The binder, a nanobody, covers a largely helical surface of a UPF0033 domain-containing protein from Bacteroides, where small and medium nonpolar side chains lie alongside tyrosines and acidic residues. All structures and binding outcomes here are predicted by computation, not measured in a laboratory.

Target sequence: MKTINTCEEIRYNPLVPAVAAIATAKPGESIKIIMNDSSAFSDIKAYLSEQKIGFREIYDGEKMSLEFTKHEAI

Starting binder: QVQLVETGGGLVQPGGSLKLSCAASGSISSFIRIGWYRQAPGKQRELVATMFSNDSTISEDSVKGRFTISRDNAKNTVYLQMNSLKPEDTAVYYCNALKFDGRFKDYWGQGTQVTVSS

A model of the two together, with the target as the first chain:
């Protein structure tokens, strides 16, 4: 499982590394995206839903995580 | 509303080079990503190369080492330098940008034809 932590990049919108992680994921690859911005977390959930990608939500204190497996694009 | 205009396509011999340009009507630093897709006849549209606002890039494996994406923020322009062109690179090349302004939105140019043939 590849883990992307968006909490460390304060110079950029947290959506940027999250979308980049989704875009770099290969078919069949499992990805975990760690976020600490609840608005951005909600926006990425909506983005994954629009892409028809199933995901799990994981909460650990102030950190929120999305786990998903990238499937074949049609 | 974002407008994207591609230029630089054409006919080139195998082994040749072309440089594509994509001029955006707004600041390209405000996009999540901007880059290039291509679609050959009878095939699905595929990613060629894209650049994110944090300067990270993604390229299709078949073009790595041959194609280079770059940008000029002052001109609001993204470039694709294509070297060592092969007949398999023949396609319509589209500029694509992803922007978030309360929701994610993809913007597409009209495309420019690249033909690699002897």
């Amino acid at each position: 499982m590849k883990t992307i932590n968006t909490c460390e990049e304060i110079r950029y919108n947290p959506l940027v590394p999250a979308v980049a992680a989704i875009a770099t994921a290969k078919p069949g690859e499992s990805i975990k995206i760690i976020m600490n911005d609840s608005s951005a977390f909600s926006d990425i959930k909506a983005y994954l839903s629009e892409q028809k990608i199933g995901f799990r939500e994981i909460y650990d204190g102030e950190k929120m995580s999305l786990e998903f497996t990238k499937h074949e694009a049609i | 509303q974002v407008q994207l205009v591609e230029t630089g396509g054409g006919l080139v011999q195998p082994g040749g080079s072309l440089k594509l340009s994509c001029a955006a009507s707004g600041s390209i630093s405000s996009f999540i990503r901007i880059g290039w897709y291509r679609q050959a006849p009878g095939k699905q549209r595929e990613l060629v190369a894209t650049m994110f606002s944090n300067d990270s890039t993604i390229s299709e494996d078949s073009v790595k080492g041959r194609f280079t994406i770059s940008r000029d923020n002052a001109k609001n322009t993204v470039y694709l330098q294509m070297n060592s062109l092969k007949p398999e690179d023949t396609a319509v090349y589209y500029c694509n940008a992803l922007k978030f302004d309360g929701r994610f939105k993809d913007y597409w140019g009209q495309g420019t034809q690249v033909t690699v043939s002897s």

Residues are numbered sequentially along each chain, not by an antibody scheme. Initially, the binder's I32 in loop CDR1 rests on target V16 and V19. Its CDR2 residues F52, N54 and I58 span target Y12 to T24, while its CDR3 residues F100 and F104 together cover target L15, V19, D43 and Y47. Each step mutates the best design so far and is compared with it.

## Step 1

Are R to M at position 33, F to Y at position 100 and F to I at position 104 likely to harm binding? No, they are predicted to help, and all are carried forward.

The binder's R33 only grazes target V19 and Y47, whereas M33 settles on V19 and A23, a nonpolar patch that plausibly suits it better. Binder Y100 keeps the old ring's contacts and adds a hydrogen bond to target D43, while the smaller I104 retains only target Y47. Elsewhere, binder L98 gains target V19, binder R103 forms a salt bridge with target E50, and CDR2 loses some packing. No mutation can take the credit alone.

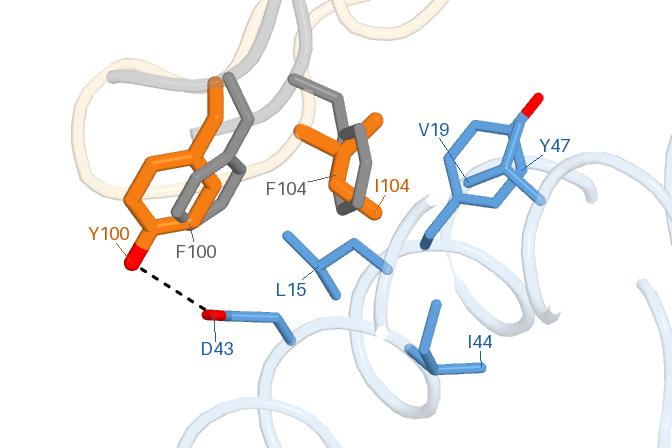
F to I at position 104 and F to Y at position 100 near target L15, D43 and Y47, with old side chains gray, new ones orange and target residues blue. Here and below, any dashes link polar atoms that lie close in one sampled model; a bond that most other predictions lack is treated as absent in the text.

## Step 2

Which binds more tightly, the best design so far or a variant with I to L at position 32 and F to L at position 52? The variant is predicted to, and it becomes the best design so far.

Binder L32 keeps target V16 and V19 and also reaches L15. Binder L52 covers target V16 and A20, as the phenylalanine does. Leucine's shape may fit this nonpolar surface better.

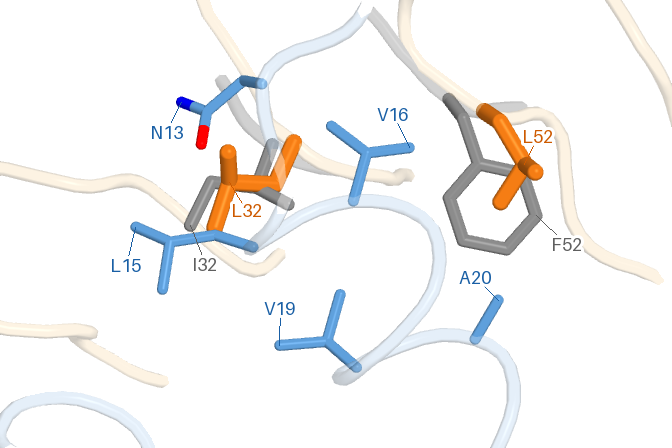
I to L at position 32 and F to L at position 52 near target L15, V16, V19 and A20.

## Step 3

Assume R to S at position 103 and I to T at position 104. Is binding predicted to drop? Yes, sharply.

The variant cannot be placed reliably on the target. Removing the charge that pairs with target E50, and making the side chain now against target L15 and Y47 more polar, could both contribute.

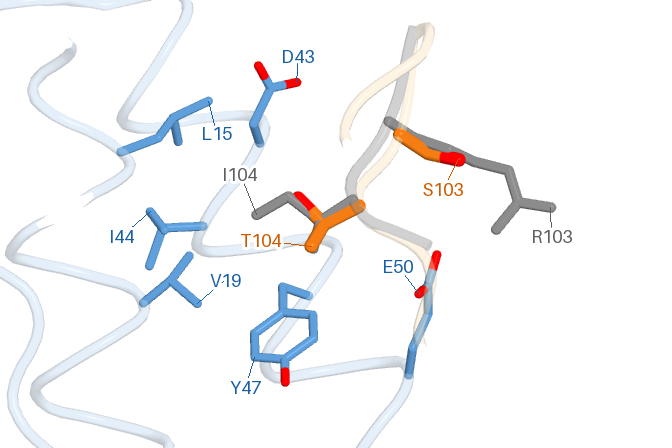
R to S at position 103 and I to T at position 104 near target L15, Y47 and E50.

## Step 4

With K to R at position 99, Y to F at position 100 and I to F at position 104, does the binder become less sticky? Yes, it is predicted to be far less sticky.

No dependable pose emerges. Binder K99 has no steady contact to lose, so suspicion falls on the missing hydroxyl for target D43 and the added bulk near target L15 and Y47.

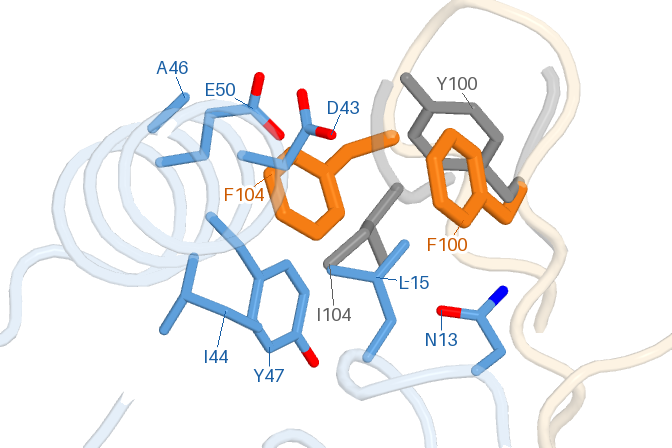
Y to F at position 100 and I to F at position 104, laid onto the earlier pose near target L15, D43 and Y47.

## Step 5

Are M to L at position 33, L to P at position 52 and I to F at position 104 likely to hurt binding? Yes, severe harm is predicted.

All three original side chains pack against the target, together covering its L15, V16, V19, A20, A23 and Y47. The new contacts are uncertain, though proline might distort CDR2 by restricting its backbone.

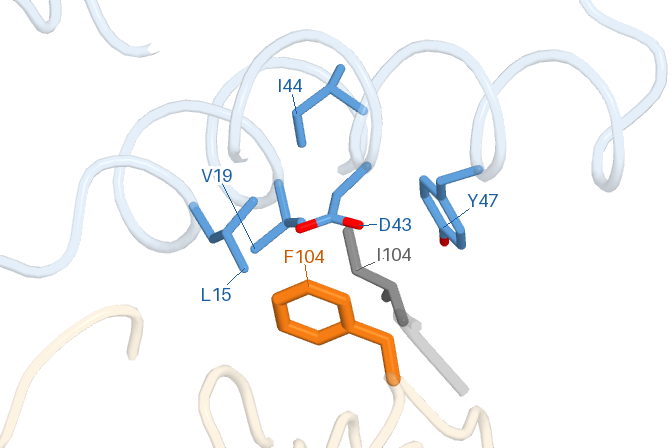
I to F at position 104, laid onto the earlier pose near target L15 and Y47.

## Step 6

Compare the best design so far with a variant carrying L to R at position 52, N to A at position 54 and D to E at position 106: which holds tighter? The variant is predicted to be weaker.

Binder R52 still covers target V16 and A20 but brings a positive charge near target R11, which may repel it. Binder A54 loses the asparagine's contact with target Y12. Either acid at position 106 merely brushes target Y47 and Q51.

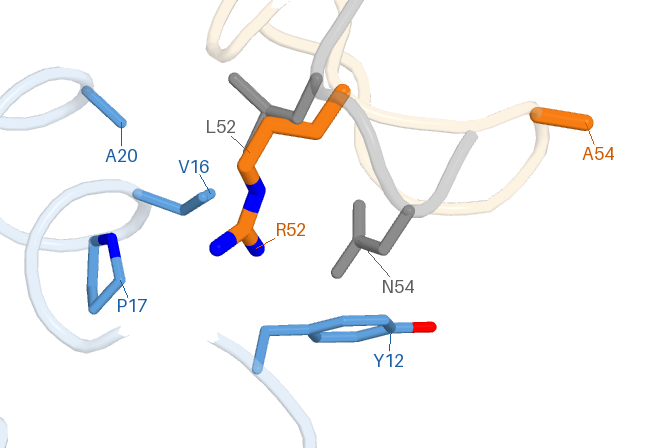
L to R at position 52 and N to A at position 54 near target Y12, V16 and A20.

## Step 7

Given D to G at position 101 and I to F at position 104, is binding predicted to fall? Yes, steeply.

Neither residue at position 101 holds a steady contact. Binder F104 adds target V19, D43 and I44 to L15 and Y47, yet binder L32 loses target L15. The ring may crowd its neighbor out, so touching more residues need not mean fitting better.

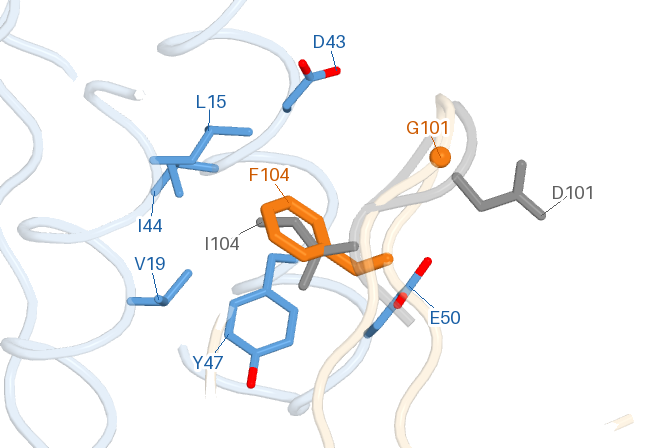
D to G at position 101 and I to F at position 104 near target L15, V19, D43 and Y47.

## Step 8

Do R to N at position 103 and I to V at position 104 loosen the binder's grip? Yes, the predicted grip is weaker.

The binder's neutral N103 loses the salt bridge to target E50, and its shorter V104 keeps target Y47 but misses L15. Either loss could matter.

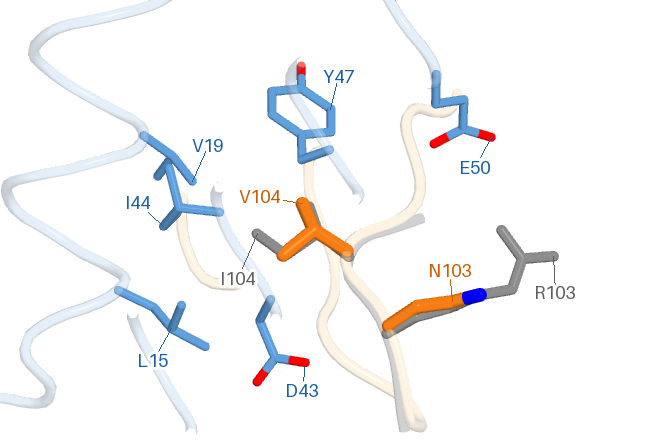
R to N at position 103 and I to V at position 104 near target L15, Y47 and E50.

## Step 9

Is binding likely to suffer from L to I at position 52, N to M at position 54 and R to N at position 103? Yes, it is predicted to suffer greatly.

Without a trustworthy pose, the fate of CDR2's packing on target Y12, V16 and A20 is unknown. Removing target E50's charged partner is again a possible cause.

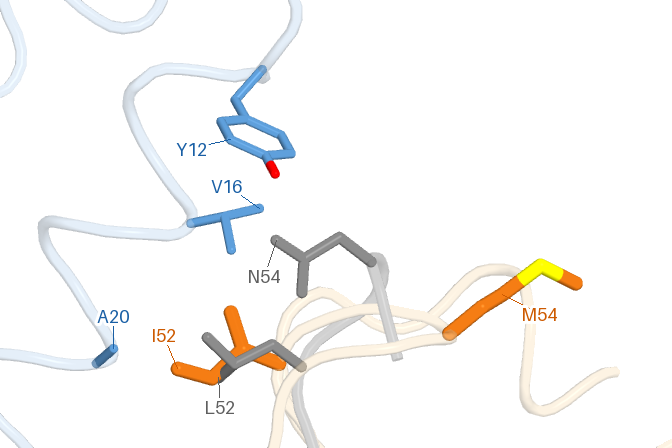
L to I at position 52 and N to M at position 54, laid onto the earlier pose near target Y12, V16 and A20.

## Step 10

Which binds better, a variant with N to Y at position 54 and I to F at position 104, or the best design so far? The prediction favors the latter by a wide margin.

Binder Y54 keeps target Y12. Binder F104 spreads onto target V19 and D43, but binder L32 loses target L15 and V19, and the salt bridge to target E50 disappears. This again suggests crowding.

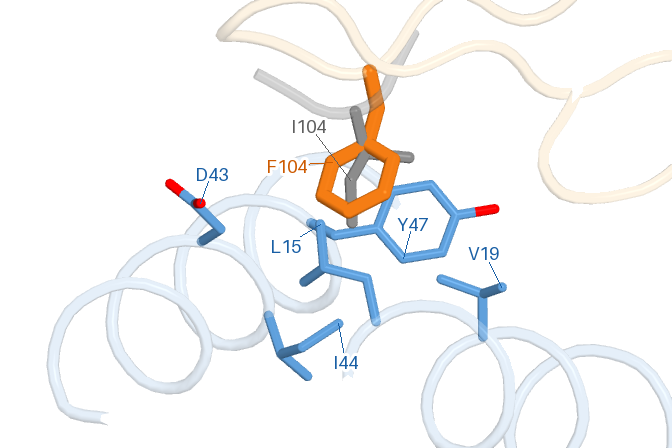
I to F at position 104 near target L15, V19, D43 and Y47.

## Step 11

Suppose N to M at position 54 and Y to R at position 100 are introduced. Is binding predicted to drop? No, it is predicted to stay about level, and the mutations are not kept.

Binder M54 retains target Y12. Binder R100 still lies on target L15 and replaces the hydrogen bond to target D43 with a salt bridge, apparently a workable alternative. New hydrogen bonds from binder D106 to target Y47 and Q51 come with no overall gain.

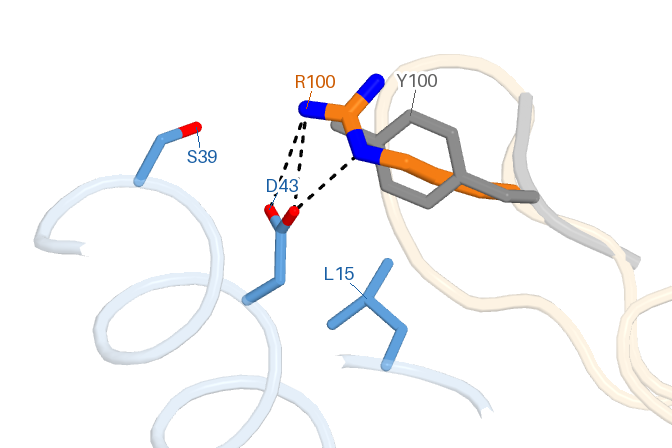
Y to R at position 100 near target L15, S39 and D43.

## Step 12

With L to Q at position 32 and G to N at position 102, is the binder less sticky? Yes, much less, according to the prediction.

Binder L32 nestles against target L15, V16 and V19, whereas Q32 only skims the first two. A polar amide probably suits this greasy patch poorly. Position 102 has only slight contact with target D43 either way.

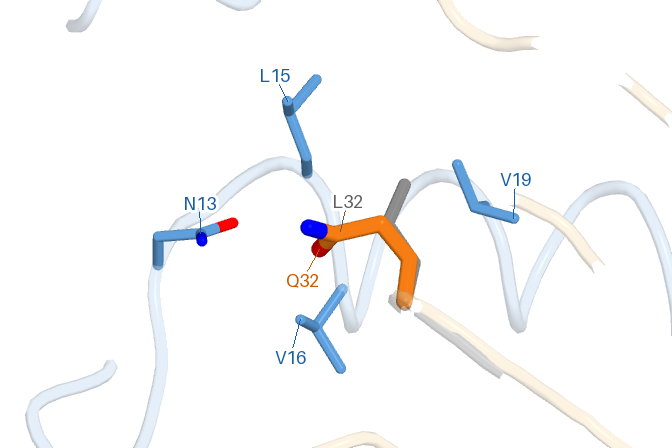
L to Q at position 32 near target L15, V16 and V19.

## Step 13

Are D to G at position 55 and Y to F at position 100 likely to be harmful? Yes, a large loss of binding is predicted.

Binder D55 in CDR2 has no stable target contact, while F100 lacks the hydroxyl that bonds to target D43. That bond may matter, but the variant's pose is too uncertain to tell.

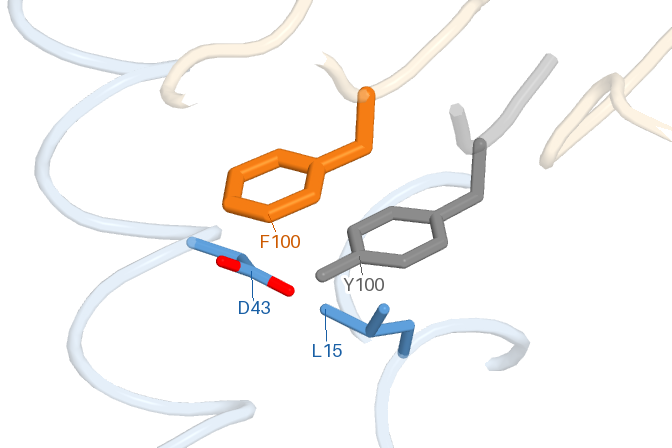
Y to F at position 100 near target L15 and D43.

## Step 14

Set L to V at position 52 and Y to F at position 100 against the best design so far: which binds more tightly? The existing design is predicted to, by far.

Again the binder has no reliable placement. Valine may reach target V16 and A20 less well, and the recurring loss with binder F100 suggests that target D43 needs a polar partner.

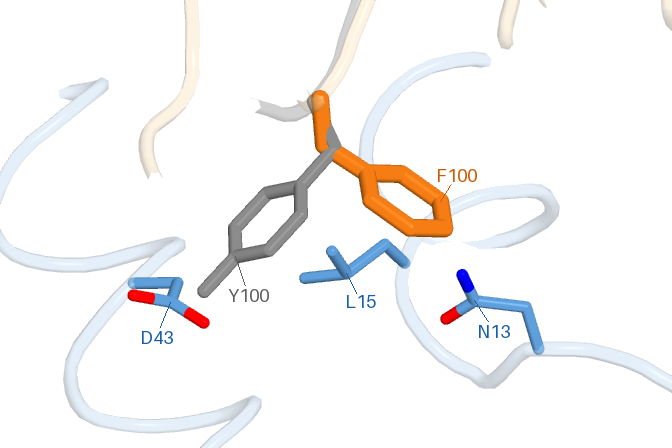
Y to F at position 100, laid onto the earlier pose near target N13, L15 and D43.

## Step 15

Assume Y to S at position 100 and R to H at position 103. Is binding expected to decline? Yes, a decline is predicted.

Binder S100 scarcely reaches target L15 and D43, and binder H103 only grazes target E50. Serine seems too short, and histidine too short or too weakly charged, to preserve the hydrogen bond and salt bridge.

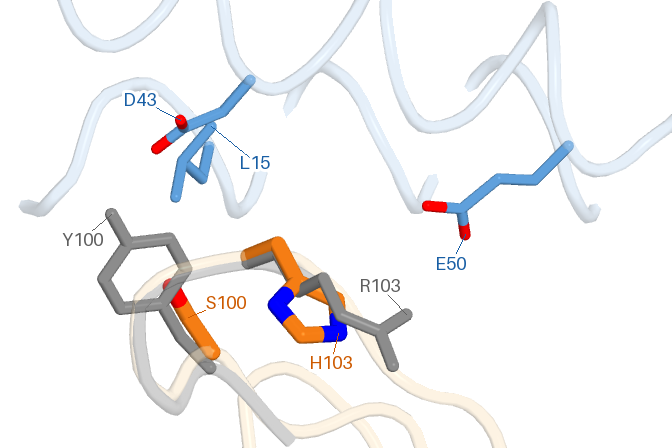
Y to S at position 100 and R to H at position 103 near target L15, D43 and E50.

## Step 16

Does the binder cling less well with I to Y at position 58 and I to N at position 104? Yes, its predicted hold is far weaker.

The new contacts cannot be assigned. Tyrosine adds bulk where isoleucine meets target T24, and asparagine may be too polar for target L15 and Y47.

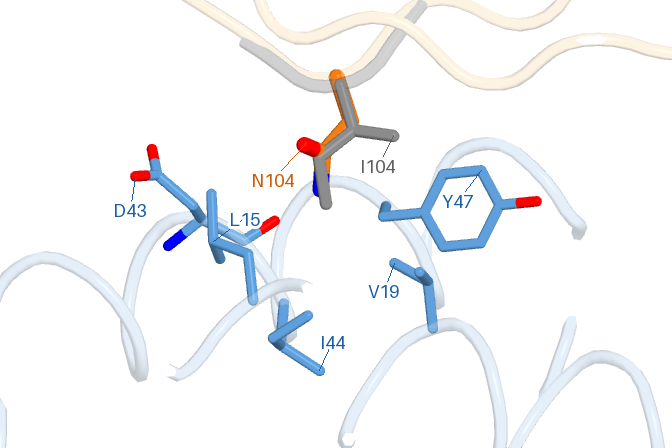
I to N at position 104, laid onto the earlier pose near target L15 and Y47.

## Step 17

Are L to Q at position 32 and D to S at position 106 likely to impair binding? Yes, they are predicted to.

Binder Q32 reduces the packing on target L15, V16 and V19 to glancing contact, the likelier cause, since binder S106 gives up only faint contacts with target Y47 and Q51. Elsewhere, binder L98 loses target Y47, while binder Y37 gains a hydrogen bond to the backbone of target A23.

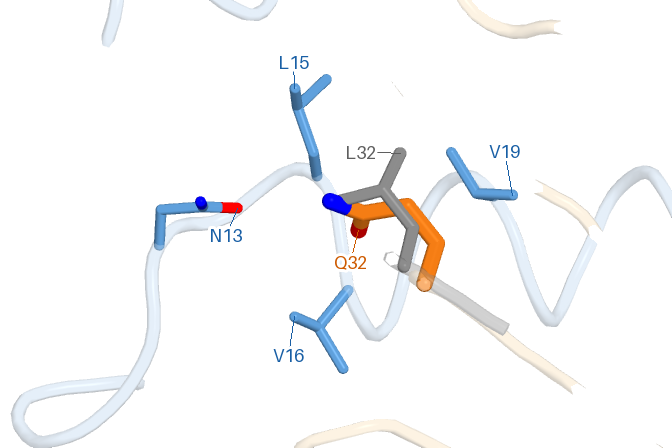
L to Q at position 32 near target L15, V16 and V19.

## Step 18

Which binds more tightly, the best design so far or a variant with K to I at position 99 and D to S at position 106? The variant is predicted to, and both mutations are carried forward.

Position 99 has no steady contact before or after, and position 106 stops brushing target Y47 and Q51. Binder M33 gains target A20, but it also does so in poorer variants, so the contacts do not explain the improvement.

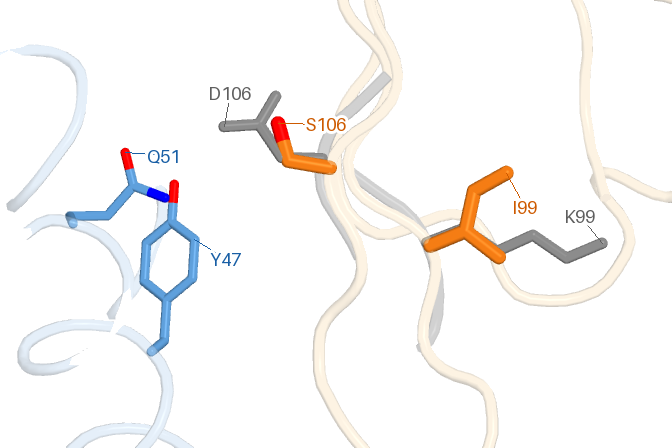
K to I at position 99 and D to S at position 106, with target Y47 and Q51.

## Step 19

Given L to F at position 52, S to A at position 53 and R to L at position 103, is binding predicted to drop? Yes, it is.

Binder F52 keeps target A20 but loses V16, while position 53 hardly touches target V16 in either form. Binder L103 cannot pair with target E50. Both losses may contribute.

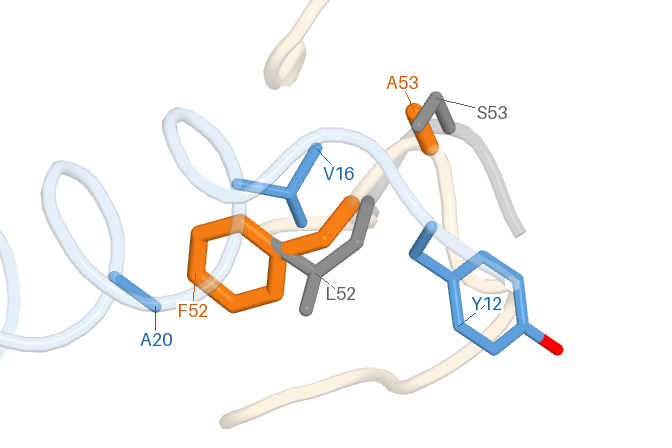
L to F at position 52 and S to A at position 53 near target Y12, V16 and A20.

## What this target favors

The design from step 18 is the best overall and is predicted to bind far better than the start. It combines the mutations of steps 1, 2 and 18.

Final binder: QVQLVETGGGLVQPGGSLKLSCAASGSISSFLMIGWYRQAPGKQRELVATMLSNDSTISEDSVKGRFTISRDNAKNTVYLQMNSLKPEDTAVYYCNALIYDGRIKSYWGQGTQVTVSS

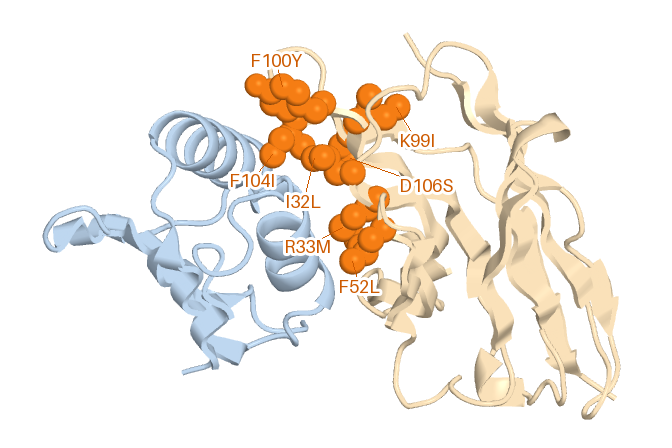
The final complex, with the target pale blue, the binder pale orange and side chains that differ from the start as orange spheres.

Because mutations always come in groups, preferences at single positions are inferences. The predictions favor nonpolar, nonaromatic side chains over target L15, V16, V19, A20 and A23, supplied by binder L32, M33 and L52, with binder L98 and I104 against target Y47. They also favor partners for the target's acids: tyrosine, or perhaps arginine, at position 100 for D43, and arginine at position 103 for E50. The binder's framework adds untested contacts, including a salt bridge from its E60 to target K26.

The predictions argue against glutamine at position 32, a positive charge at 52, phenylalanine or serine at 100, losing arginine at 103, and an aromatic or polar side chain at 104.